# Fitting a minibinder to an acidic helix and an aromatic loop

How can a small helical protein hold a surface that mixes negative charge with exposed aromatic rings? Charged groups give up water reluctantly, while rings favor close, nonpolar company. This site, on a 2Fe-2S iron-sulfur cluster binding domain-containing protein from a Saprospiraceae bacterium, presents both.

Target sequence: MIQINIHSDSDVKSLEIPNDIGINLMELLKAEAYETIEGTCGGMALCATCHVKVTDSIPSLSEPSNDELDMLETLPFIYYESRLACQIKLNEDIQQLNIEIIKN

The starting binder, 81 residues long: PSEWARRYIRRFAKSLSRRKREEMARIIERFANGELSKREAVERAERLVKEEGLGEAFVEMLRRHLTEEMARFIVEVIREL

A model of the two together, with the target as the first chain:
Amino acid sequence: MIQINIHSDSDVKSLEIPNDIGINLMELLKAEAYETIEGTCGGMALCATCHVKVTDSIPSLSEPSNDELDMLETLPFIYYESRLACQIKLNEDIQQLNIEIIKN
Amino acid sequence: PSEWARRYIRRFAKSLSRRKREEMARIIERFANGELSKREAVERAERLVKEEGLGEAFVEMLRRHLTEEMARFIVEVIREL
Repeated sequence: MIQINIHSDSDVKSLEIPNDIGINLMELLKAEAYETIEGTCGGMALCATCHVKVTDSIPSLSEPSNDELDMLETLPFIYYESRLACQIKLNEDIQQLNIEIIKN
Repeated sequence: PSEWARRYIRRFAKSLSRRKREEMARIIERFANGELSKREAVERAERLVKEEGLGEAFVEMLRRHLTEEMARFIVEVIREL
């Protein structure tokens, strides 16, 4: 099970999800009806419509690919902890994830 | 430090005037050398960049992640410009 804490505006939602479903964080956020997560490019890192800030993770996440970094740099505002949710796979490597949804 | 850290710091540093880049480097270097506490360094950095569009996010990064190792890396990246 993966523990996920999602911050959006003043709301916090805590979820436990199986680590063997094969979804990414963008797919989870869309399933949880976060309206700002559009996923226009279907998770190809070709748009920045799934921008989140990863404030904590156990263990530390893998480094973003250059494609993800290139896309993040197209955003008007980014943070040191910025990621594209579609690039974060919810698999057995992750125990805990704390994220904040970023509205660009 | 990662490739993202280098790219993030460079993006921020390029948004500053040459004078502000060097002053930021001096503030952070003084922290790394033990001349300023983390709180003092962050406060000085915040005043320096409070009117910069990318300043708030950078200051937040300092609050959360500033260590002696990160400080030396930040100074290195800024002075490469």

Each step mutates the parent sequence, meaning the best binder so far, and is compared with it. Nothing here is measured: the structures are computed, and every effect on binding reflects how a structure prediction model judges the interface.

## The acidic helix and the tyrosine loop

Step 1. What does R7H do? In binder helix 1, R7 lies against target L69 and E73 and forms salt bridges with D70 and E73.

Prediction: It ranks worse, and the model cannot place the binder reliably. Histidine is shorter and mostly uncharged, so it probably cannot sustain those salt bridges.

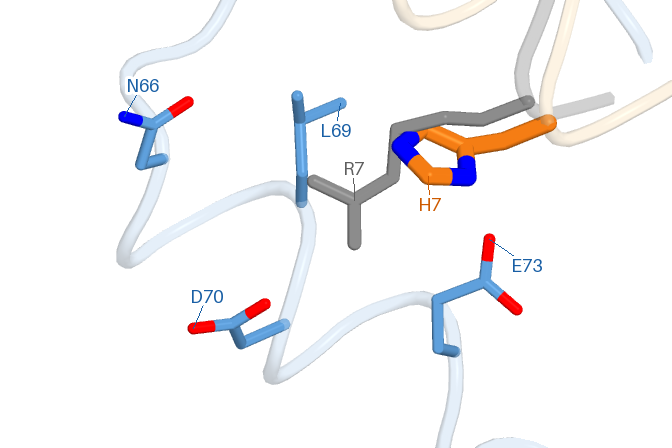
R7H near target N66, L69, D70 and E73, with the old side chain gray, the new one orange and target residues blue. Only one of the repeated predictions is pictured each time, with dashes for its possible hydrogen bonds; only those that persist from model to model count as bonds in the text.

Step 2. How does M61F fare in binder helix 4, where methionine rests against target Y80?

Prediction: Binding is expected to improve, and F61 is carried forward. It still contacts Y80, and a rigid ring plausibly fits the tyrosine better than a flexible chain, even though binder E60 now sits near the like-charged target E81.

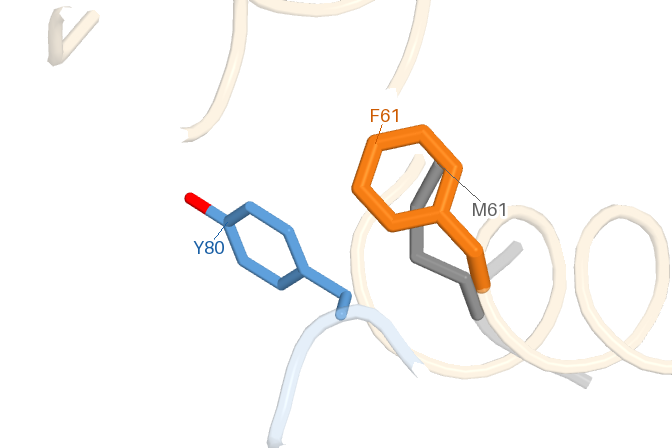
M61F beside target Y80.

Step 3. What about W4F, R7Y and F61I together? Binder W4 touches target L69, I78 and Y80 and hydrogen-bonds to the Y80 backbone. R7 pairs with the acidic helix, and F61 meets Y80.

Prediction: The variant ranks far worse, with no dependable placement. It removes a hydrogen-bond donor, a charge and a ring at once, so the blame cannot be assigned.

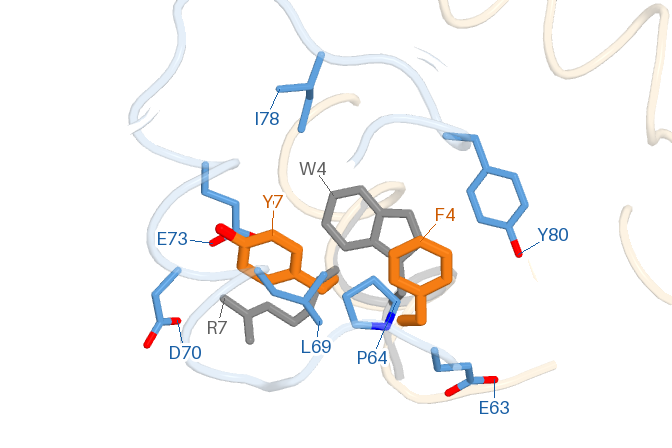
W4F and R7Y laid onto the earlier pose, with target E63, P64, L69, D70, E73, I78 and Y80.

Step 4. Does G53K matter, in a binder loop where glycine only grazes target F77?

Prediction: The ranking hardly moves, and the parent stays. The lysine reaches target P76, but that contact seems to add little.

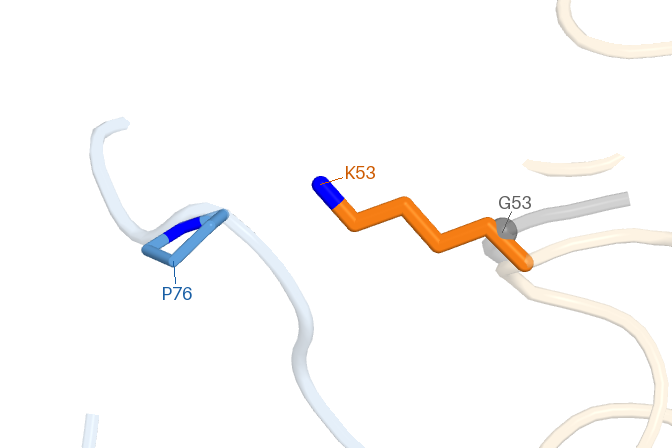
G53K beside target P76.

Step 5. What follows from W4R, which replaces the binder tryptophan lying against target L69, I78 and Y80 and bonded to the Y80 backbone?

Prediction: It ranks better and joins the parent sequence. R4 trades target I78 for P64 and hydrogen-bonds to the backbones of both Y80 and S82. Arginine's ability to donate to several carbonyls may outweigh the nearby positive charge of target R83.

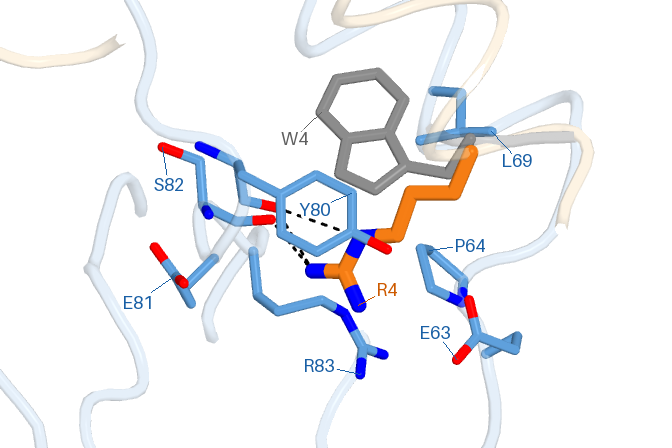
W4R with target E63, P64, L69, Y80, E81, S82 and R83.

Step 6. How do R7G, R11N and E60S combine? Binder R7 bridges to target D70 and E73, while R11 touches I78 and bonds to the E73 and L75 backbones. Binder E60 pairs with target K53.

Prediction: Binding is predicted to be greatly impaired. N11 keeps the arginine's contacts, but G7 and S60 lose their salt bridges, and helix 4 sheds hydrogen bonds. Binder R10 and K14 pair with target E73 instead, apparently without compensating.

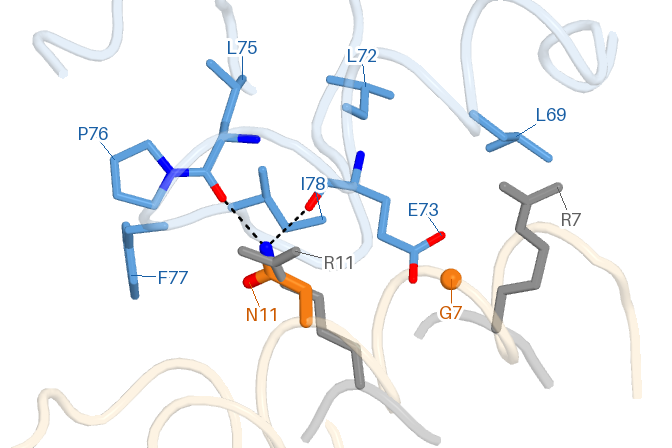
R11N and R7G with target L69, L72, E73, L75, P76, F77 and I78.

Step 7. What happens with Y8K, where the binder's tyrosine nestles against target I78, Y79 and Y80?

Prediction: It ranks far worse, and the model settles on no trustworthy arrangement. A thin, charged lysine is probably a poor substitute for a broad ring on this nonpolar patch.

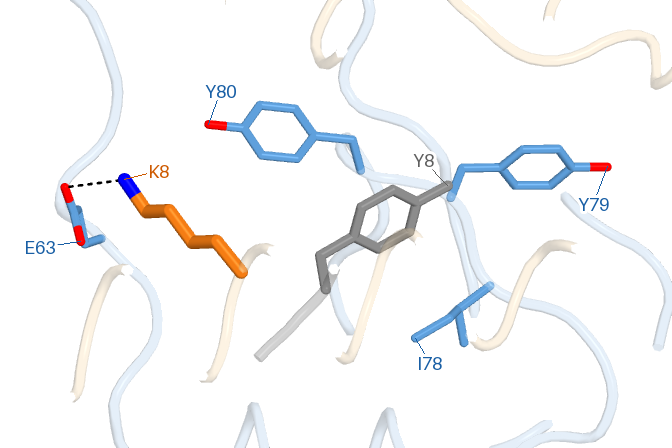
Y8K with target E63, I78, Y79 and Y80.

## The binder loop and the flanking helices

Step 8. Does G53K behave differently in the present parent, where the glycine has no lasting target contact?

Prediction: Again the ranking is about level. The lysine meets target P76, and small shifts elsewhere, including binder R11 leaving target I78, bring no net gain.

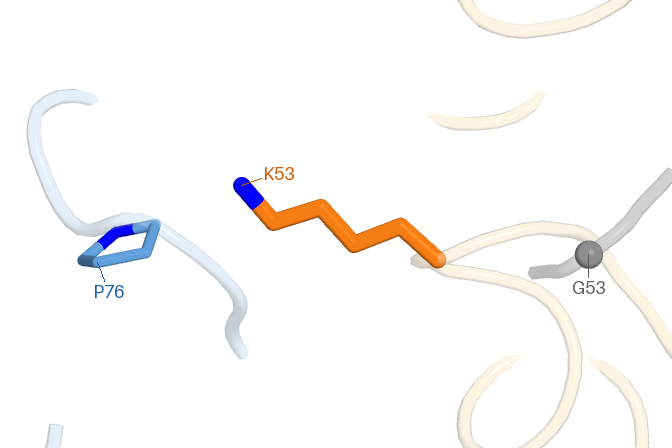
G53K near target P76, with the old binder laid onto the new pose.

Step 9. And G53K alongside L54E and E76R? None of the original residues, two in the binder loop and one in helix 5, steadily touches the target.

Prediction: The trio ranks better, and all three are kept. Binder K53 hydrogen-bonds to the target's P76 backbone, while E54 lies against F77 and bonds to the I78 backbone. Binder R76 stays clear of the target. The new loop contacts are a likely explanation, though no mutation can take sole credit.

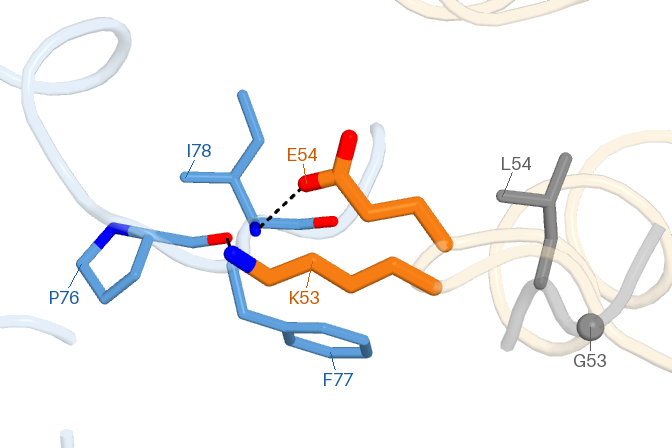
L54E and G53K with target P76, F77 and I78, the old binder laid onto the new pose.

Step 10. What of R4P, R11N and R64G? Binder R4 bonds to the target backbone at Y80 and S82, and R11 does so at E73 and L75. R64 forms a salt bridge with target E81.

Prediction: This ranks far worse. P4 touches target E63, P64 and L69 but cannot donate hydrogen bonds, N11 engages only E73, and G64 loses the bridge. Proline and glycine may also unsettle their helices.

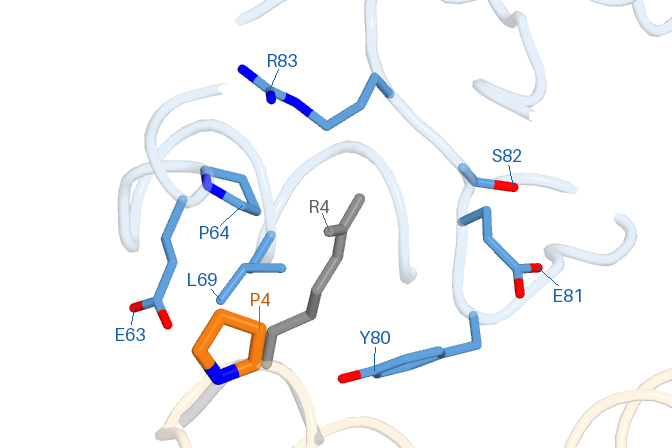
R4P with target E63, P64, L69, Y80, E81, S82 and R83.

Step 11. Does H65L change things, given that binder H65 contacts target Y80 and hydrogen-bonds to E81?

Prediction: There is no clear difference, so histidine stays. Leucine keeps the Y80 contact and binder R64 settles against E81, suggesting the hydrogen bond is dispensable.

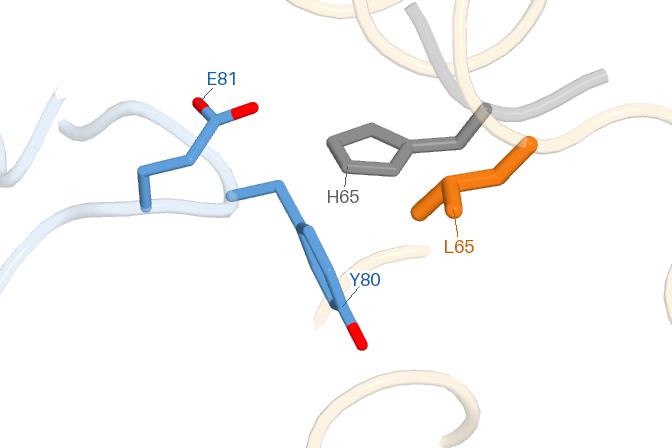
H65L beside target Y80 and E81.

Step 12. How do E3D, R7E and R11L fare? Binder E3 brushes target N66, R7 pairs with D70 and E73, and R11 bonds to the E73 and L75 backbones.

Prediction: The ranking falls steeply, and the binder's position becomes uncertain. Glutamate facing an acidic helix probably repels it, and leucine cannot replace R11's hydrogen bonds, but these effects are not separated.

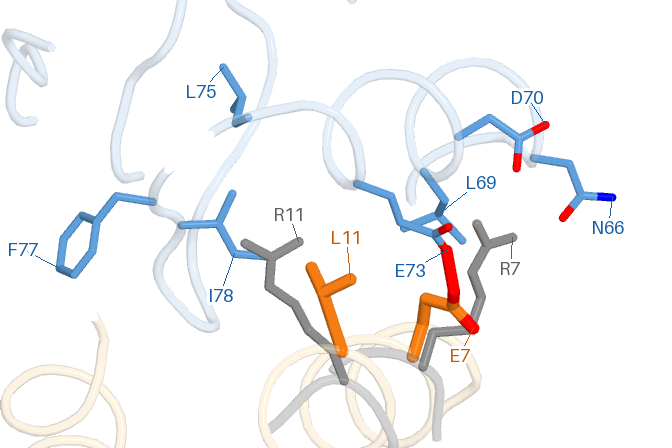
R11L and R7E with target N66, L69, D70, E73, L75, F77 and I78.

Step 13. What does E54R do to the binder loop, where glutamate touches target F77 and bonds to the I78 backbone?

Prediction: It is predicted to impair binding. R54 gives up both contacts and bonds to the target's P76 backbone, which binder K53 releases. Glutamate can accept a hydrogen bond from a backbone NH, a role arginine is ill suited to fill.

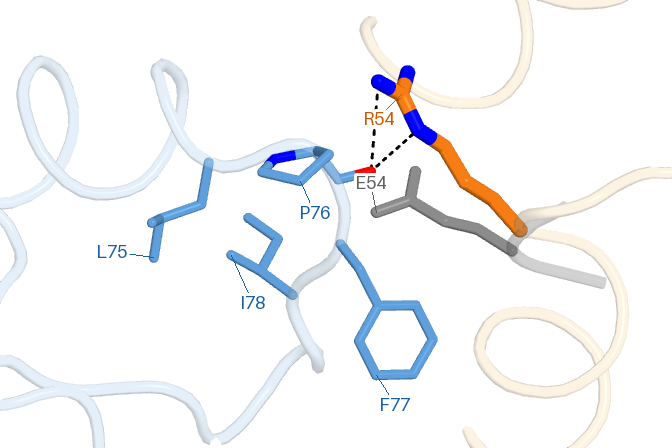
E54R with target L75, P76, F77 and I78.

Step 14. What about R4W, Y8F and K53P? Binder R4 bonds to the backbone of target Y80 and S82, Y8 covers I78 through Y80, and binder K53 bonds to the P76 backbone.

Prediction: The combination ranks worse. F8 keeps the tyrosine's contacts, but W4 loses the S82 bond and P53 loses the P76 bond. The earlier comparison at position 4 suggests tryptophan explains at least part of the drop.

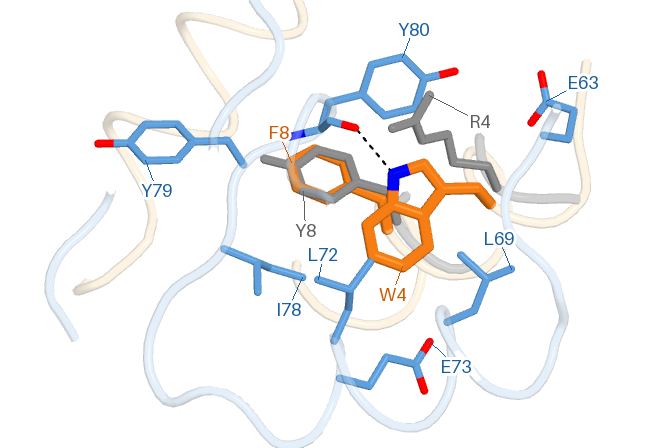
R4W and Y8F with target E63, L69, L72, E73, I78, Y79 and Y80.

## The rim around the target's Y80

Step 15. Does R64K alter the picture, where the binder's arginine pairs with target E81?

Prediction: The two rank about alike, and arginine remains. Lysine only skims target T55 and E81, so this salt bridge appears to contribute little.

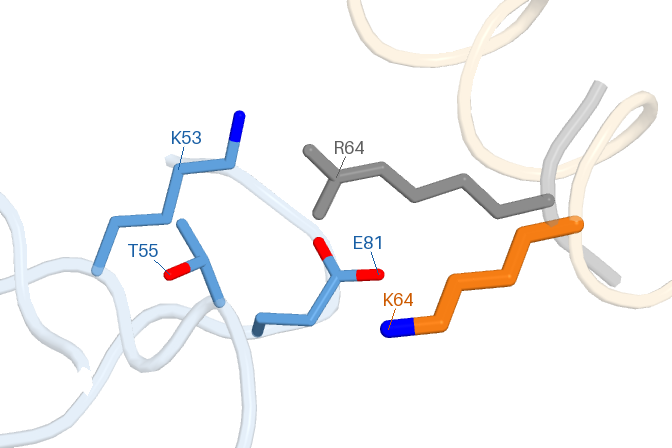
R64K with target K53, T55 and E81.

Step 16. What comes of A5E, where the binder's alanine sits against target Y80?

Prediction: The ranking is essentially unchanged, and the mutation is not kept. E5 still touches Y80, and gains elsewhere, such as binder R4 pairing with target E63, may offset contacts lost by binder Y8 and H65.

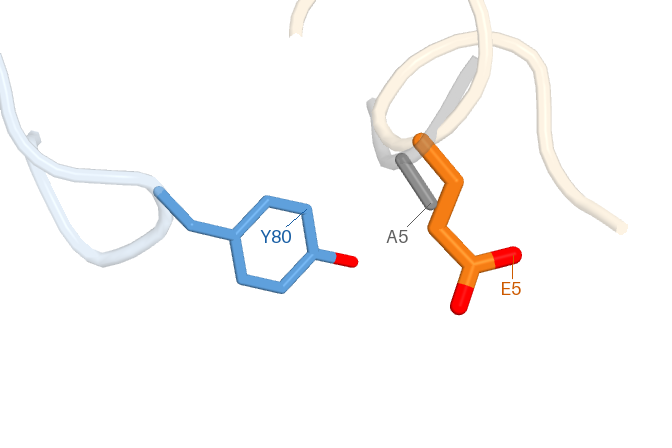
A5E beside target Y80.

Step 17. How do E3R, R11L and K53N work together? Binder E3 grazes target N66, R11 bonds to the E73 and L75 backbones, and binder K53 bonds to the P76 backbone.

Prediction: They rank worse. R3 gains a salt bridge to target E63 and hydrogen bonds to P64 and N66. However, L11 retains only its I78 contact, N53 disengages, and binder E54 loses its backbone bond. Those losses seem to outweigh the gains.

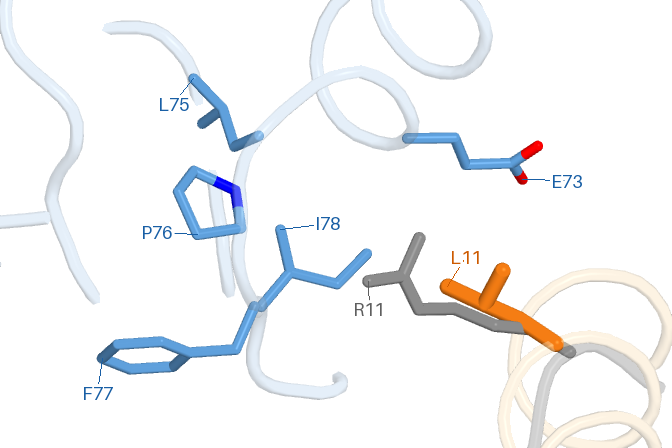
R11L with target E73, L75, P76, F77 and I78.

Step 18. What does A5F do, putting a ring where the binder's alanine meets target Y80?

Prediction: It makes no appreciable difference, and alanine stays. F5 touches Y80, but binder Y8 loses target I78 and H65 loses its E81 bond, so the extra bulk may merely reshuffle contacts.

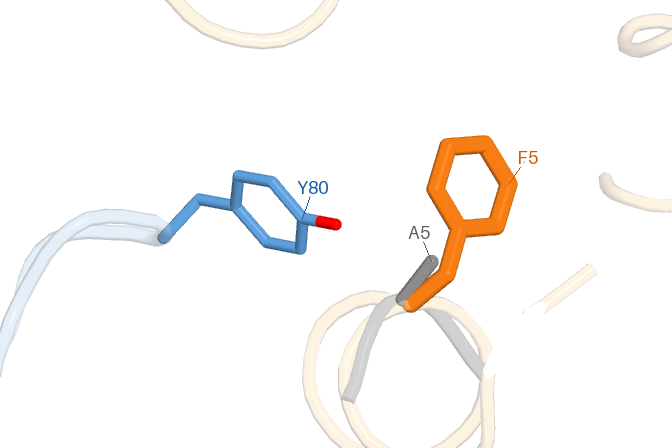
A5F beside target Y80.

Step 19. Does S2Q matter, where the binder's serine lightly touches target E63 and Y80?

Prediction: It ranks level with the parent and is not kept. Glutamine makes no lasting contact, which fits a peripheral position, while binder R4 pairs with target E63.

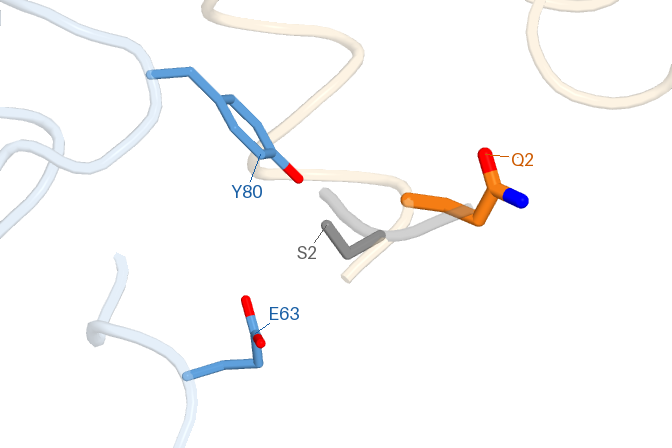
S2Q with target E63 and Y80.

## What this target wants

The best design comes from step 9 and carries W4R, G53K, L54E, M61F and E76R. It ranks far better than the start, with a confidently predicted interface.

Final sequence: PSERARRYIRRFAKSLSRRKREEMARIIERFANGELSKREAVERAERLVKEEKEGEAFVEFLRRHLTEEMARFIVRVIREL

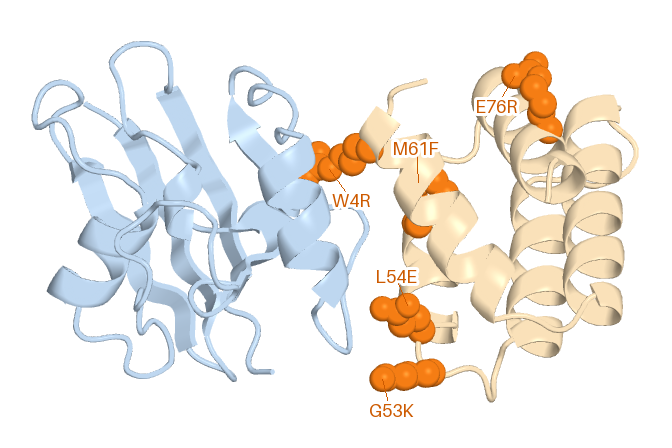
The final complex, with the target pale blue, the binder pale orange and side chains that differ from the start as orange spheres.

The predictions favor aromatic rings at binder positions 8 and 61, against the target's I78 to Y80 stretch, and arginine at 7, facing target D70 and E73. They also favor side chains that hydrogen-bond to the target's backbone: arginine at 4 and glutamate at 54. Binder R11 and K53 appear to support this pattern, though R11 is changed only in combinations and K53 alone brings no gain.

Binder positions 2, 5, 64 and 65 tolerate the substitutions tried, without predicted benefit. The changes to avoid are removing the positive charge at 7, putting lysine in place of the ring at 8, reversing the charge at 54, and giving up backbone hydrogen bonds along the target's loop.